Researcher: The target is a phage ABA sandwich domain-containing protein from Novosphingobium: MSSTLHIVRKQADGTHEDISLEEWKQAVAGHEGLRLSDGDARQVNPLTHEIITMPNRGGDAEVWREDCQDWIRVFWWSPEGYVSFPAPDAREQEKALSLARSLALRLNAKIYDDAGAETD

The starting binder is a nanobody: QLQLVESGGGLVQPGGSLRLSCEASGFIFWIYGMGWYRQAPGKQRELVAFINIFGSTSYADSVKGRFTISRDNAKNTVYLQMNSLRPEDTAIYYCAAFLQSSSGYYEYWGKGTPVTVSS

Here is the predicted structure of the unmutated complex.
Amino acid sequence: MSSTLHIVRKQADGTHEDISLEEWKQAVAGHEGLRLSDGDARQVNPLTHEIITMPNRGGDAEVWREDCQDWIRVFWWSPEGYVSFPAPDAREQEKALSLARSLALRLNAKIYDDAGAETD
Amino acid sequence: QLQLVESGGGLVQPGGSLRLSCEASGFIFWIYGMGWYRQAPGKQRELVAFINIFGSTSYADSVKGRFTISRDNAKNTVYLQMNSLRPEDTAIYYCAAFLQSSSGYYEYWGKGTPVTVSS
């Protein structure tokens, strides 16, 4: 099973239509509990202790999490014109997908898995 | 609150295989990196396998080629397939969850499941 989902816009003939960075930023700004991230993401590999910097190309977005009282990066905009996010778990599938579906609707887009299958 | 419950440990002969499972309960499994620690008596805990939120894996040198970590986000479960087991793999194995935030880094640990490799 894929662990990543994608918000992708397609034209009527099925070809990819880019979601621009500016469109994405406006979709993020229109939603409470969602914000653009500042700076590049840093991830500590707990095995090697290496710090990996993941470039923020202007579109990383984070969701407020009440249980940890902190902002968590969840969405990544690609210069190739789509948005990626981790697949929601079974317990949170309805809630987590609700946010992603709202964003997709605003962008006239749909959600696909890594195999290209539509998840709606 | 995130809770982690390990299973699948037991007694096995050298050269054998075991598959550990860890079921997470709580919220939003898909945003946690997951890993397995082990701790033998009198030794420090050692992280032996890690899998990030996108499925990319890392392993300690002592287990490379023998252990495989995987995750099933639909089932809130992470696995450790342990092959070619050796007596030095004897330890309590703990599931761990790692959350990277904008301001911090959080770790959560399970109760552990014992693995004994002995003739």
């Amino acid at each position: 099973m894929s662990s990543t989902l994608h918000i992708v816009r397609k034209q009527a003939d099925g070809t990819h239509e880019d979601i621009s960075l500016e469109e994405w930023k406006q979709a993020v700004a229109g939603h409470e509990g969602l914000r653009l991230s500042d700076g590049d993401a840093r991830q500590v590999n707990p095995l090697t202790h290496e710090i990996i910097t993941m470039p923020n190309r202007g579109g990383d977005a984070e969701v407020w999490r009440e249980d940890c009282q902190d902002w968590i990066r969840v969405f990544w905009w690609s210069p190739e014109g789509y948005v990626s996010f981790p697949a929601p778990d079974a317990r949170e599938q309805e809630k987590a997908l609700s946010l992603a579906r709202s964003l997709a609707l605003r962008l006239n887009a749909k959600i696909y898995d890594d195999a290209g299958a539509e998840t709606d | 609150q995130l809770q982690l419950v390990e299973s699948g440990g037991g007694l096995v002969q050298p050269g054998g295989s075991l598959r550990l499972s860890c079921e997470a309960s709580g919220f939003i499994f898909w945003i946690y990196g997951m890993g397995w620690y082990r701790q033998a008596p009198g030794k420090q805990r050692e992280l032996v396998a890690f899998i990030n939120i996108f499925g990319s894996t890392s392993y300690a040198d002592s287990v490379k080629g023998r252990f495989t970590i995987s995750r099933d986000n639909a089932k809130n479960t992470v696995y450790l397939q342990m092959n070619s087991l050796r007596p030095e793999d004897t330890a309590i194995y703990y599931c761990a969850a790692f959350l990277q935030s904008s301001s911090g880094y959080y770790e959560y640990w399970g109760k552990g499941t014992p693995v004994t490799v002995s003739s």

Where do they meet?

Modeller: On the target's strands and loops. Numbering each chain sequentially, without an antibody scheme, the binder's CDR1 lies against target Arg65 and Pro86 through Asp89, CDR2 near Asn45, Pro46 and Trp76, and CDR3 along Val44 and Asp70 through Ile72. All structures and binding effects here come from computation rather than experiment.

Researcher: Might a variant with proline in place of Leu99 and isoleucine in place of Tyr105, both in CDR3, bind more poorly?

Modeller: Yes, poorer binding is expected. Leu99 rests against target Cys68 and Ile72, while Tyr105 grazes Val44 and Pro46. The variant cannot be placed reliably. Proline may distort the loop, but either replacement could be responsible.

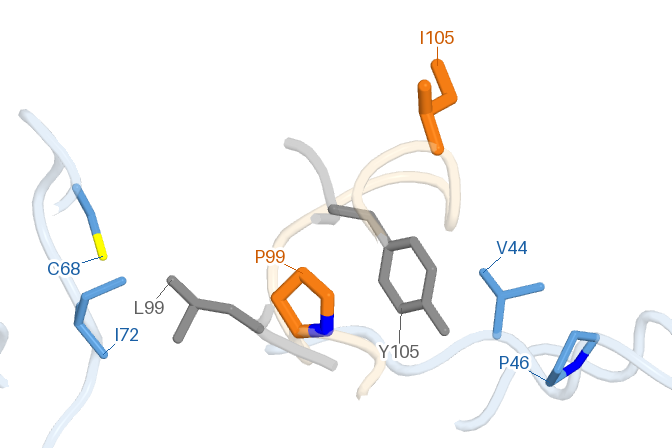
Proline in place of Leu99 and isoleucine in place of Tyr105, old side chains gray and new orange, with target Val44, Pro46, Cys68 and Ile72 in blue. Dashes in these pictures mark polar contacts in a single prediction; only those that persist from model to model count as bonds in the text.

Researcher: Is complex formation favoured or disfavoured by threonine in place of CDR1's Ile28, with leucine in place of Tyr105?

Modeller: Neither, by prediction, so the start remains the running best. Thr28 keeps isoleucine's contacts with target Arg65 and Glu92, and Leu105 settles against Val44. Hydrogen bonds gained to target Glu92 and Thr4 may offset lost contacts with Asn45 and Asp89.

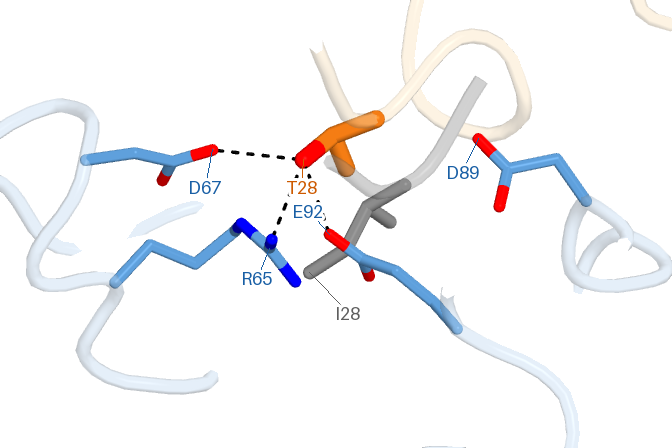
Threonine in place of Ile28, with target Arg65, Asp67, Asp89 and Glu92.

Researcher: True or false: with proline in place of CDR1's Phe29, the variant binds less tightly than the running best.

Modeller: True, as modelled. Phe29 touches target Asp89 and hydrogen-bonds to it through the backbone. No dependable arrangement emerges with proline, perhaps because it lacks an amide hydrogen and restricts the loop's shape.

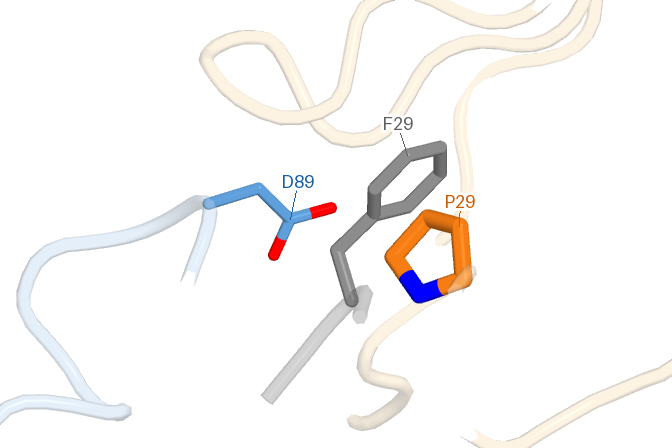
Proline in place of Phe29, with target Asp89.

Researcher: How does aspartate in place of Gly55, in CDR2, affect affinity?

Modeller: Predicted affinity hardly moves, and glycine stays. Gly55 only brushes target Ser3, and aspartate finds no lasting partner. CDR1 loses contacts with target Asp89 and Arg65, while binder Ser103 gains a backbone hydrogen bond to Asp70.

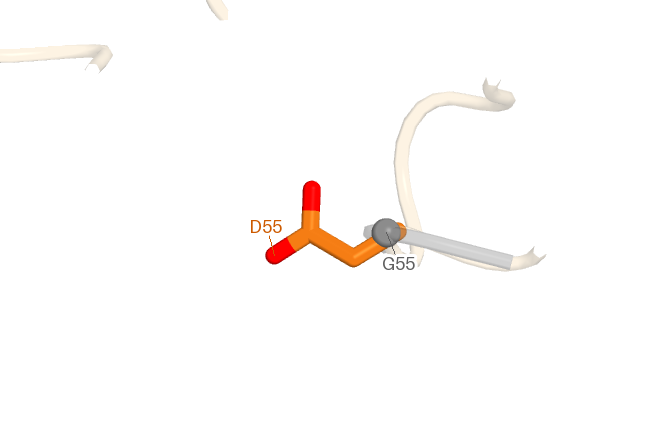
Aspartate in place of Gly55, the old binder overlaid on the new pose, with no target residue close enough to draw.

Researcher: Might arginine in place of CDR2's Ile53, with phenylalanine in place of CDR3's Ser101, weaken binding?

Modeller: Yes, weaker binding is predicted. Ile53 lies against target Trp76 and Pro86, and Ser101 hydrogen-bonds to Asp70. The new contacts are uncertain, but a charge on a nonpolar patch or the loss of serine's hydroxyl could each hurt.

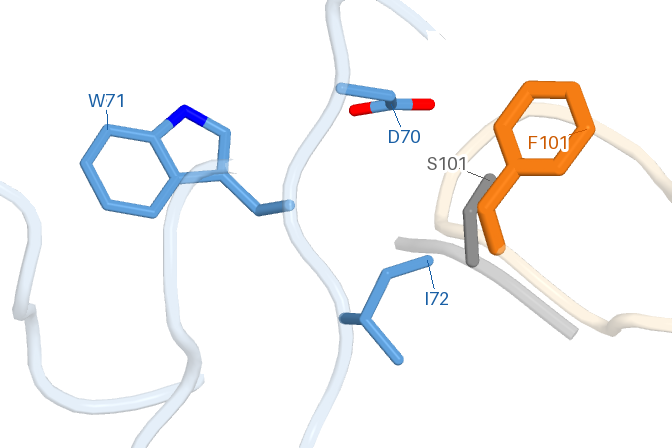
Phenylalanine in place of Ser101, with target Asp70, Trp71 and Ile72.

Researcher: Does methionine in place of CDR1's Trp30, with tyrosine in place of Ser101, favour or disfavour the complex?

Modeller: The computed complex is disfavoured. Trp30 spreads across target Val74, Pro86, Ala87, Pro88 and Ala96, whereas the variant has no trustworthy placement. Tyrosine may be too long to reproduce serine's bond to target Asp70, though its effect cannot be separated from methionine's.

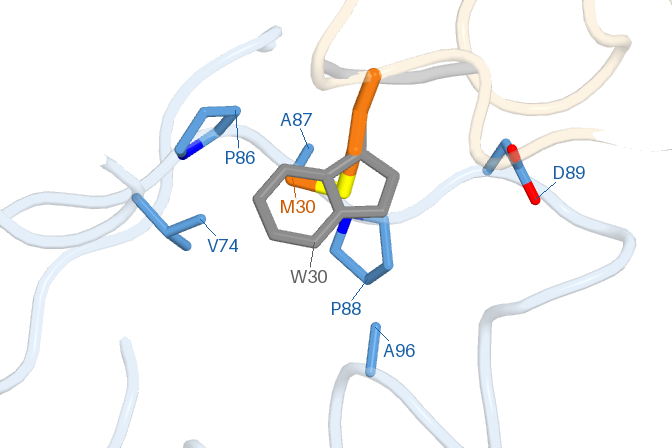
Methionine in place of Trp30, overlaid on the earlier pose, with target Val74, Pro86 through Asp89, and Ala96.

Researcher: True or false: histidine in place of Ile28, with tyrosine in place of CDR3's Phe98, loosens binding.

Modeller: True, looser binding is expected. Ile28 meets target Arg65 and Glu92, and Phe98 meets Pro46. Both replacements add polarity where nonpolar side chains make contact, but with the new geometry unresolved, the cause remains open.

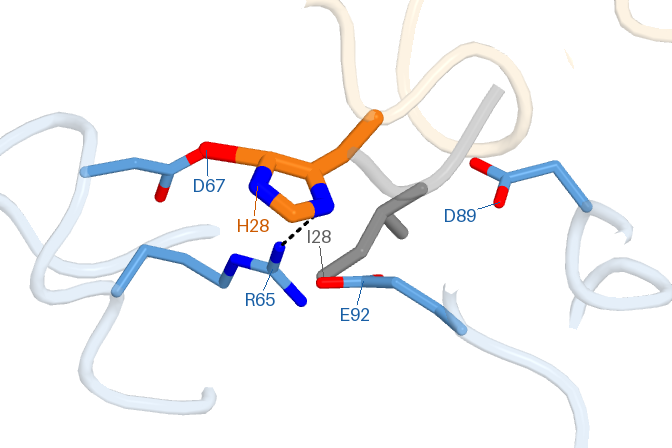
Histidine in place of Ile28, with target Arg65, Asp67, Asp89 and Glu92.

Researcher: Evaluate the effect on affinity of serine in place of Gln100, in CDR3.

Modeller: Predicted affinity decreases. Gln100 hydrogen-bonds to the backbone of target Val44, and the variant finds no clear fit. Serine is probably too short to span that gap.

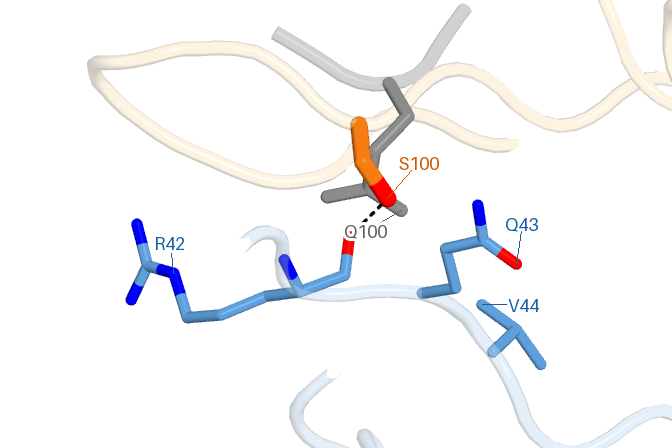
Serine in place of Gln100, with target Arg42, Gln43 and Val44.

Researcher: Might the variant with aspartate in place of CDR1's Ile31 bind more poorly?

Modeller: Yes, that is the prediction. Ile31 leans on target Arg65 and Ile72. Aspartate could in principle pair with the arginine, yet no convincing complex appears, suggesting that nonpolar contact matters more here.

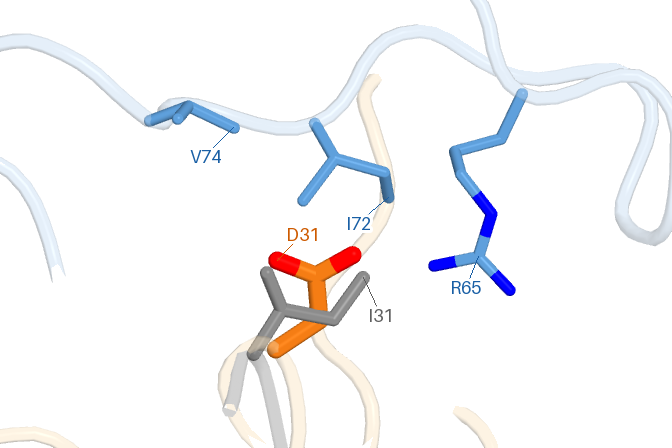
Aspartate in place of Ile31, overlaid on the earlier pose, with target Arg65, Ile72 and Val74.

Researcher: Is complex formation favoured or disfavoured by arginine in place of CDR3's Ser103?

Modeller: Neither; modelled formation is about the same, so the start is still the running best. Serine hydrogen-bonds to target Asp70. Arginine forms a salt bridge there, touches Trp64 and bonds to Gln69's backbone. However, CDR1 gives up contacts with target Arg65, Asp89 and Ala96, possibly cancelling the gain.

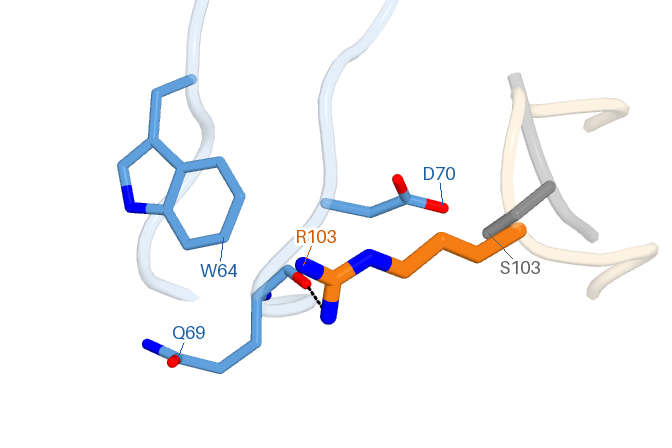
Arginine in place of Ser103, with target Trp64, Gln69 and Asp70.

Researcher: True or false: with tyrosine in place of Trp30 and leucine in place of Tyr105, the variant binds less tightly.

Modeller: False; it is predicted to bind more tightly and becomes the running best. Tyr30 trades tryptophan's broad footprint for target Ser3 and Pro86, while Leu105, like its predecessor, skims Val44 and Pro46. Binder Phe29 leaves Asp89 and Ile31 leaves Arg65, as Ile53, Phe54 and Gln100 reach target Gln43, Met54 and Arg42, respectively. Less bulk at position 30 may permit this shift, although neither replacement is tested alone.

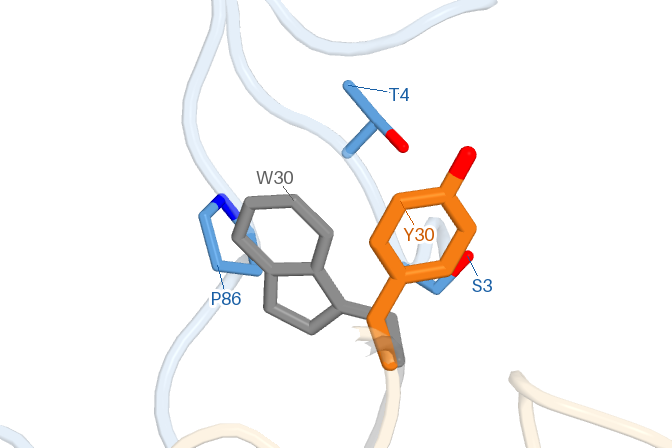
Tyrosine in place of Trp30, the old binder overlaid on the new pose, with target Ser3, Thr4 and Pro86.

Researcher: What happens to affinity with aspartate in place of CDR2's Ser58 and arginine in place of CDR3's Tyr106?

Modeller: Computed affinity decreases. In the running best, Ser58 hydrogen-bonds to target Asn45, while Tyr106 lies against Cys68 and bonds to Asp70. The variant's position is uncertain, and disturbing either contact could explain the decline.

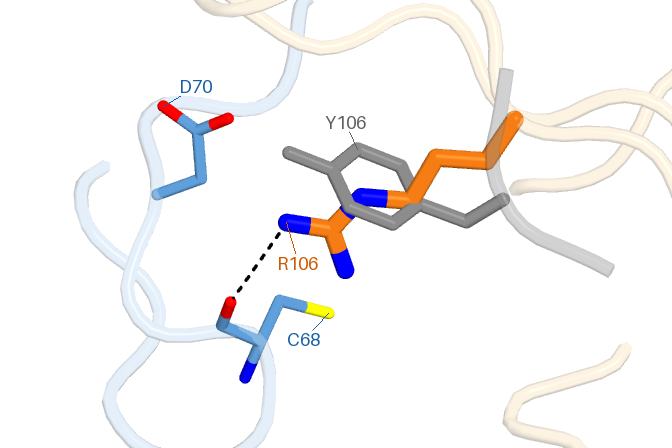
Arginine in place of Tyr106, with target Cys68 and Asp70.

Researcher: Might phenylalanine in place of Tyr30, with lysine in place of Tyr106, give poorer binding?

Modeller: Yes, far poorer binding is expected. Without a reliable structure, it is unclear whether Phe30 still meets target Ser3 and Pro86. Phenylalanine removes only a hydroxyl, whereas lysine removes the ring lying against target Cys68 and Asp70. That makes position 106 the likelier culprit, though this is unproven.

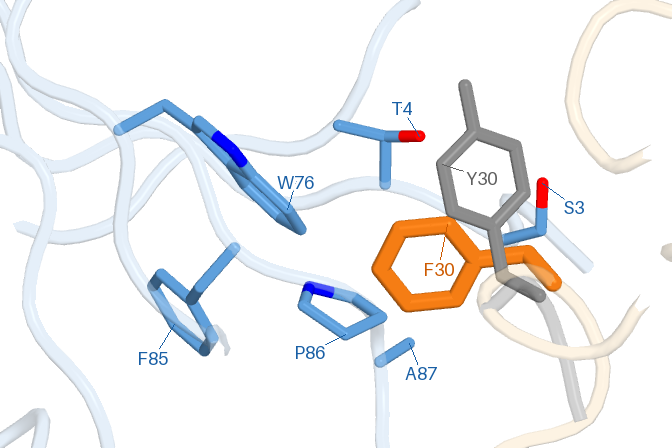
Phenylalanine in place of Tyr30, overlaid on the earlier pose, with target residues including Ser3, Trp76 and Pro86.

Researcher: Is the complex favoured or disfavoured by histidine in place of Tyr30?

Modeller: Favoured, by prediction, making this the running best. The smaller ring keeps the contacts with target Ser3 and Pro86 and adds a hydrogen bond to Ala87's backbone. Either its size or that bond might help.

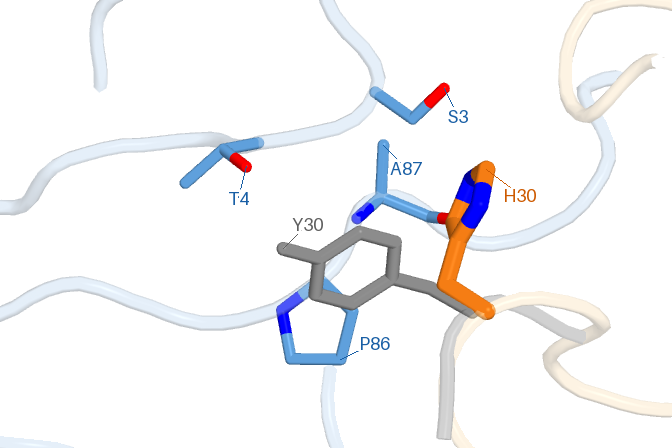
Histidine in place of Tyr30, with target Ser3, Thr4, Pro86 and Ala87.

Researcher: True or false: leucine in place of His30 gives looser binding than the running best.

Modeller: False; modelled binding is tighter, and leucine is carried forward. It still touches target Ser3 and Pro86 but loses the bond to Ala87. That bond therefore seems dispensable, and a compact fit against proline's nonpolar ring may matter more.

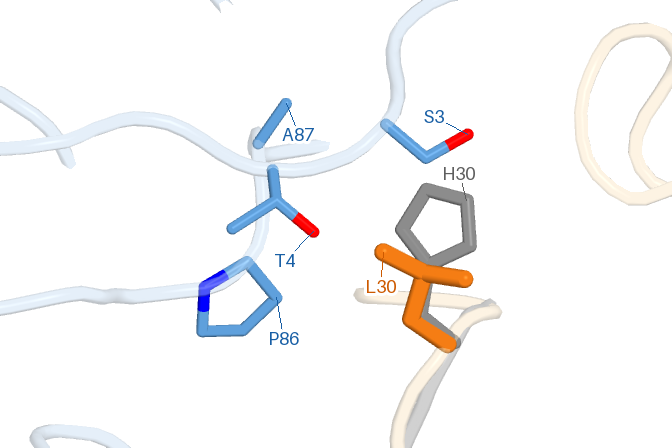
Leucine in place of His30, with target Ser3, Thr4, Pro86 and Ala87.

Researcher: Evaluate the effect on affinity of methionine in place of both Ser101 and Leu105.

Modeller: Predicted affinity falls sharply. Met101 exchanges serine's hydrogen bond to target Asp70 for contact with Arg65, Cys68 and Asp70 through Ile72, and position 105 moves from Pro46 to Val44. Binder Ser102 and Ser103 gain hydrogen bonds, but Tyr32 and Tyr106 lose theirs to target Arg65 and Asp70. The added contacts apparently cannot repay those losses, though neither methionine can be blamed alone.

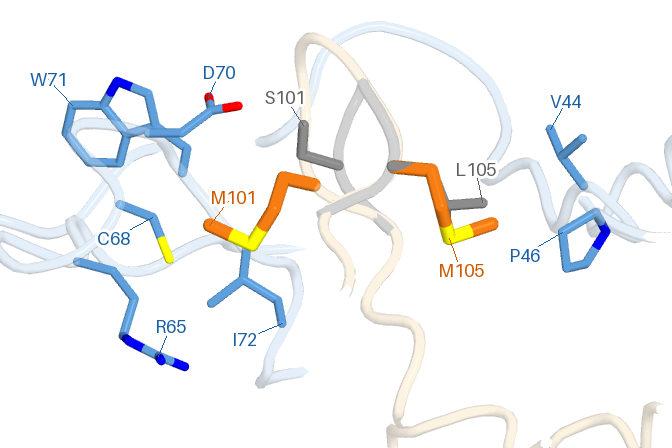
Methionine in place of Ser101 and Leu105, with target residues including Val44, Pro46, Arg65 and Asp70.

Researcher: Which design is best overall?

Modeller: The one with leucine in place of both the original Trp30 and Tyr105. It has a confidently modelled interface and is predicted to bind far better than the start: QLQLVESGGGLVQPGGSLRLSCEASGFIFLIYGMGWYRQAPGKQRELVAFINIFGSTSYADSVKGRFTISRDNAKNTVYLQMNSLRPEDTAIYYCAAFLQSSSGLYEYWGKGTPVTVSS

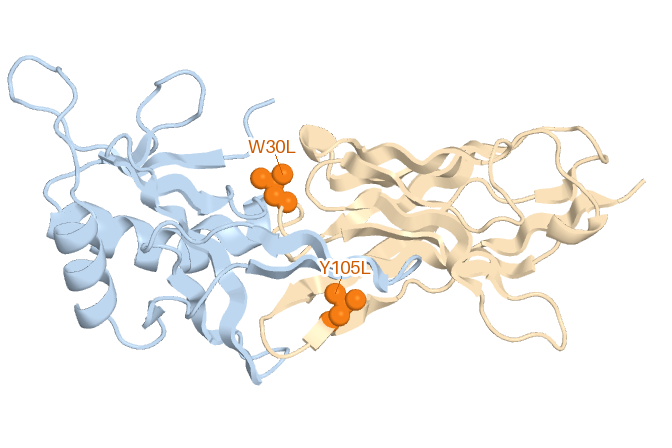
The final complex, target pale blue and binder pale orange, with the changed side chains, Leu30 and Leu105, as orange spheres.

Researcher: What does this target want from a binder?

Modeller: The predictions favour a compact, nonpolar side chain at binder position 30, joining Ile28 and Ile31 around target Pro86. They also favour nonpolar cover for target Pro46, supplied by binder Leu47, Phe50, Phe98 and Leu105, although Leu105 has no isolated benefit. Around these patches, they favour keeping polar groups with suitable reach: binder Gln100 to target Val44's backbone, Ser101 and Tyr106 to Asp70, Tyr32 to Arg65, and Ser58 to Asn45.

They argue against proline at binder position 29, aspartate at 31 and serine at 100. From paired replacements only, they also discourage bulk at 101, positive charge at 53 or 106, and proline at 99. Extra contacts alone need not improve predicted binding when existing ones are lost in exchange.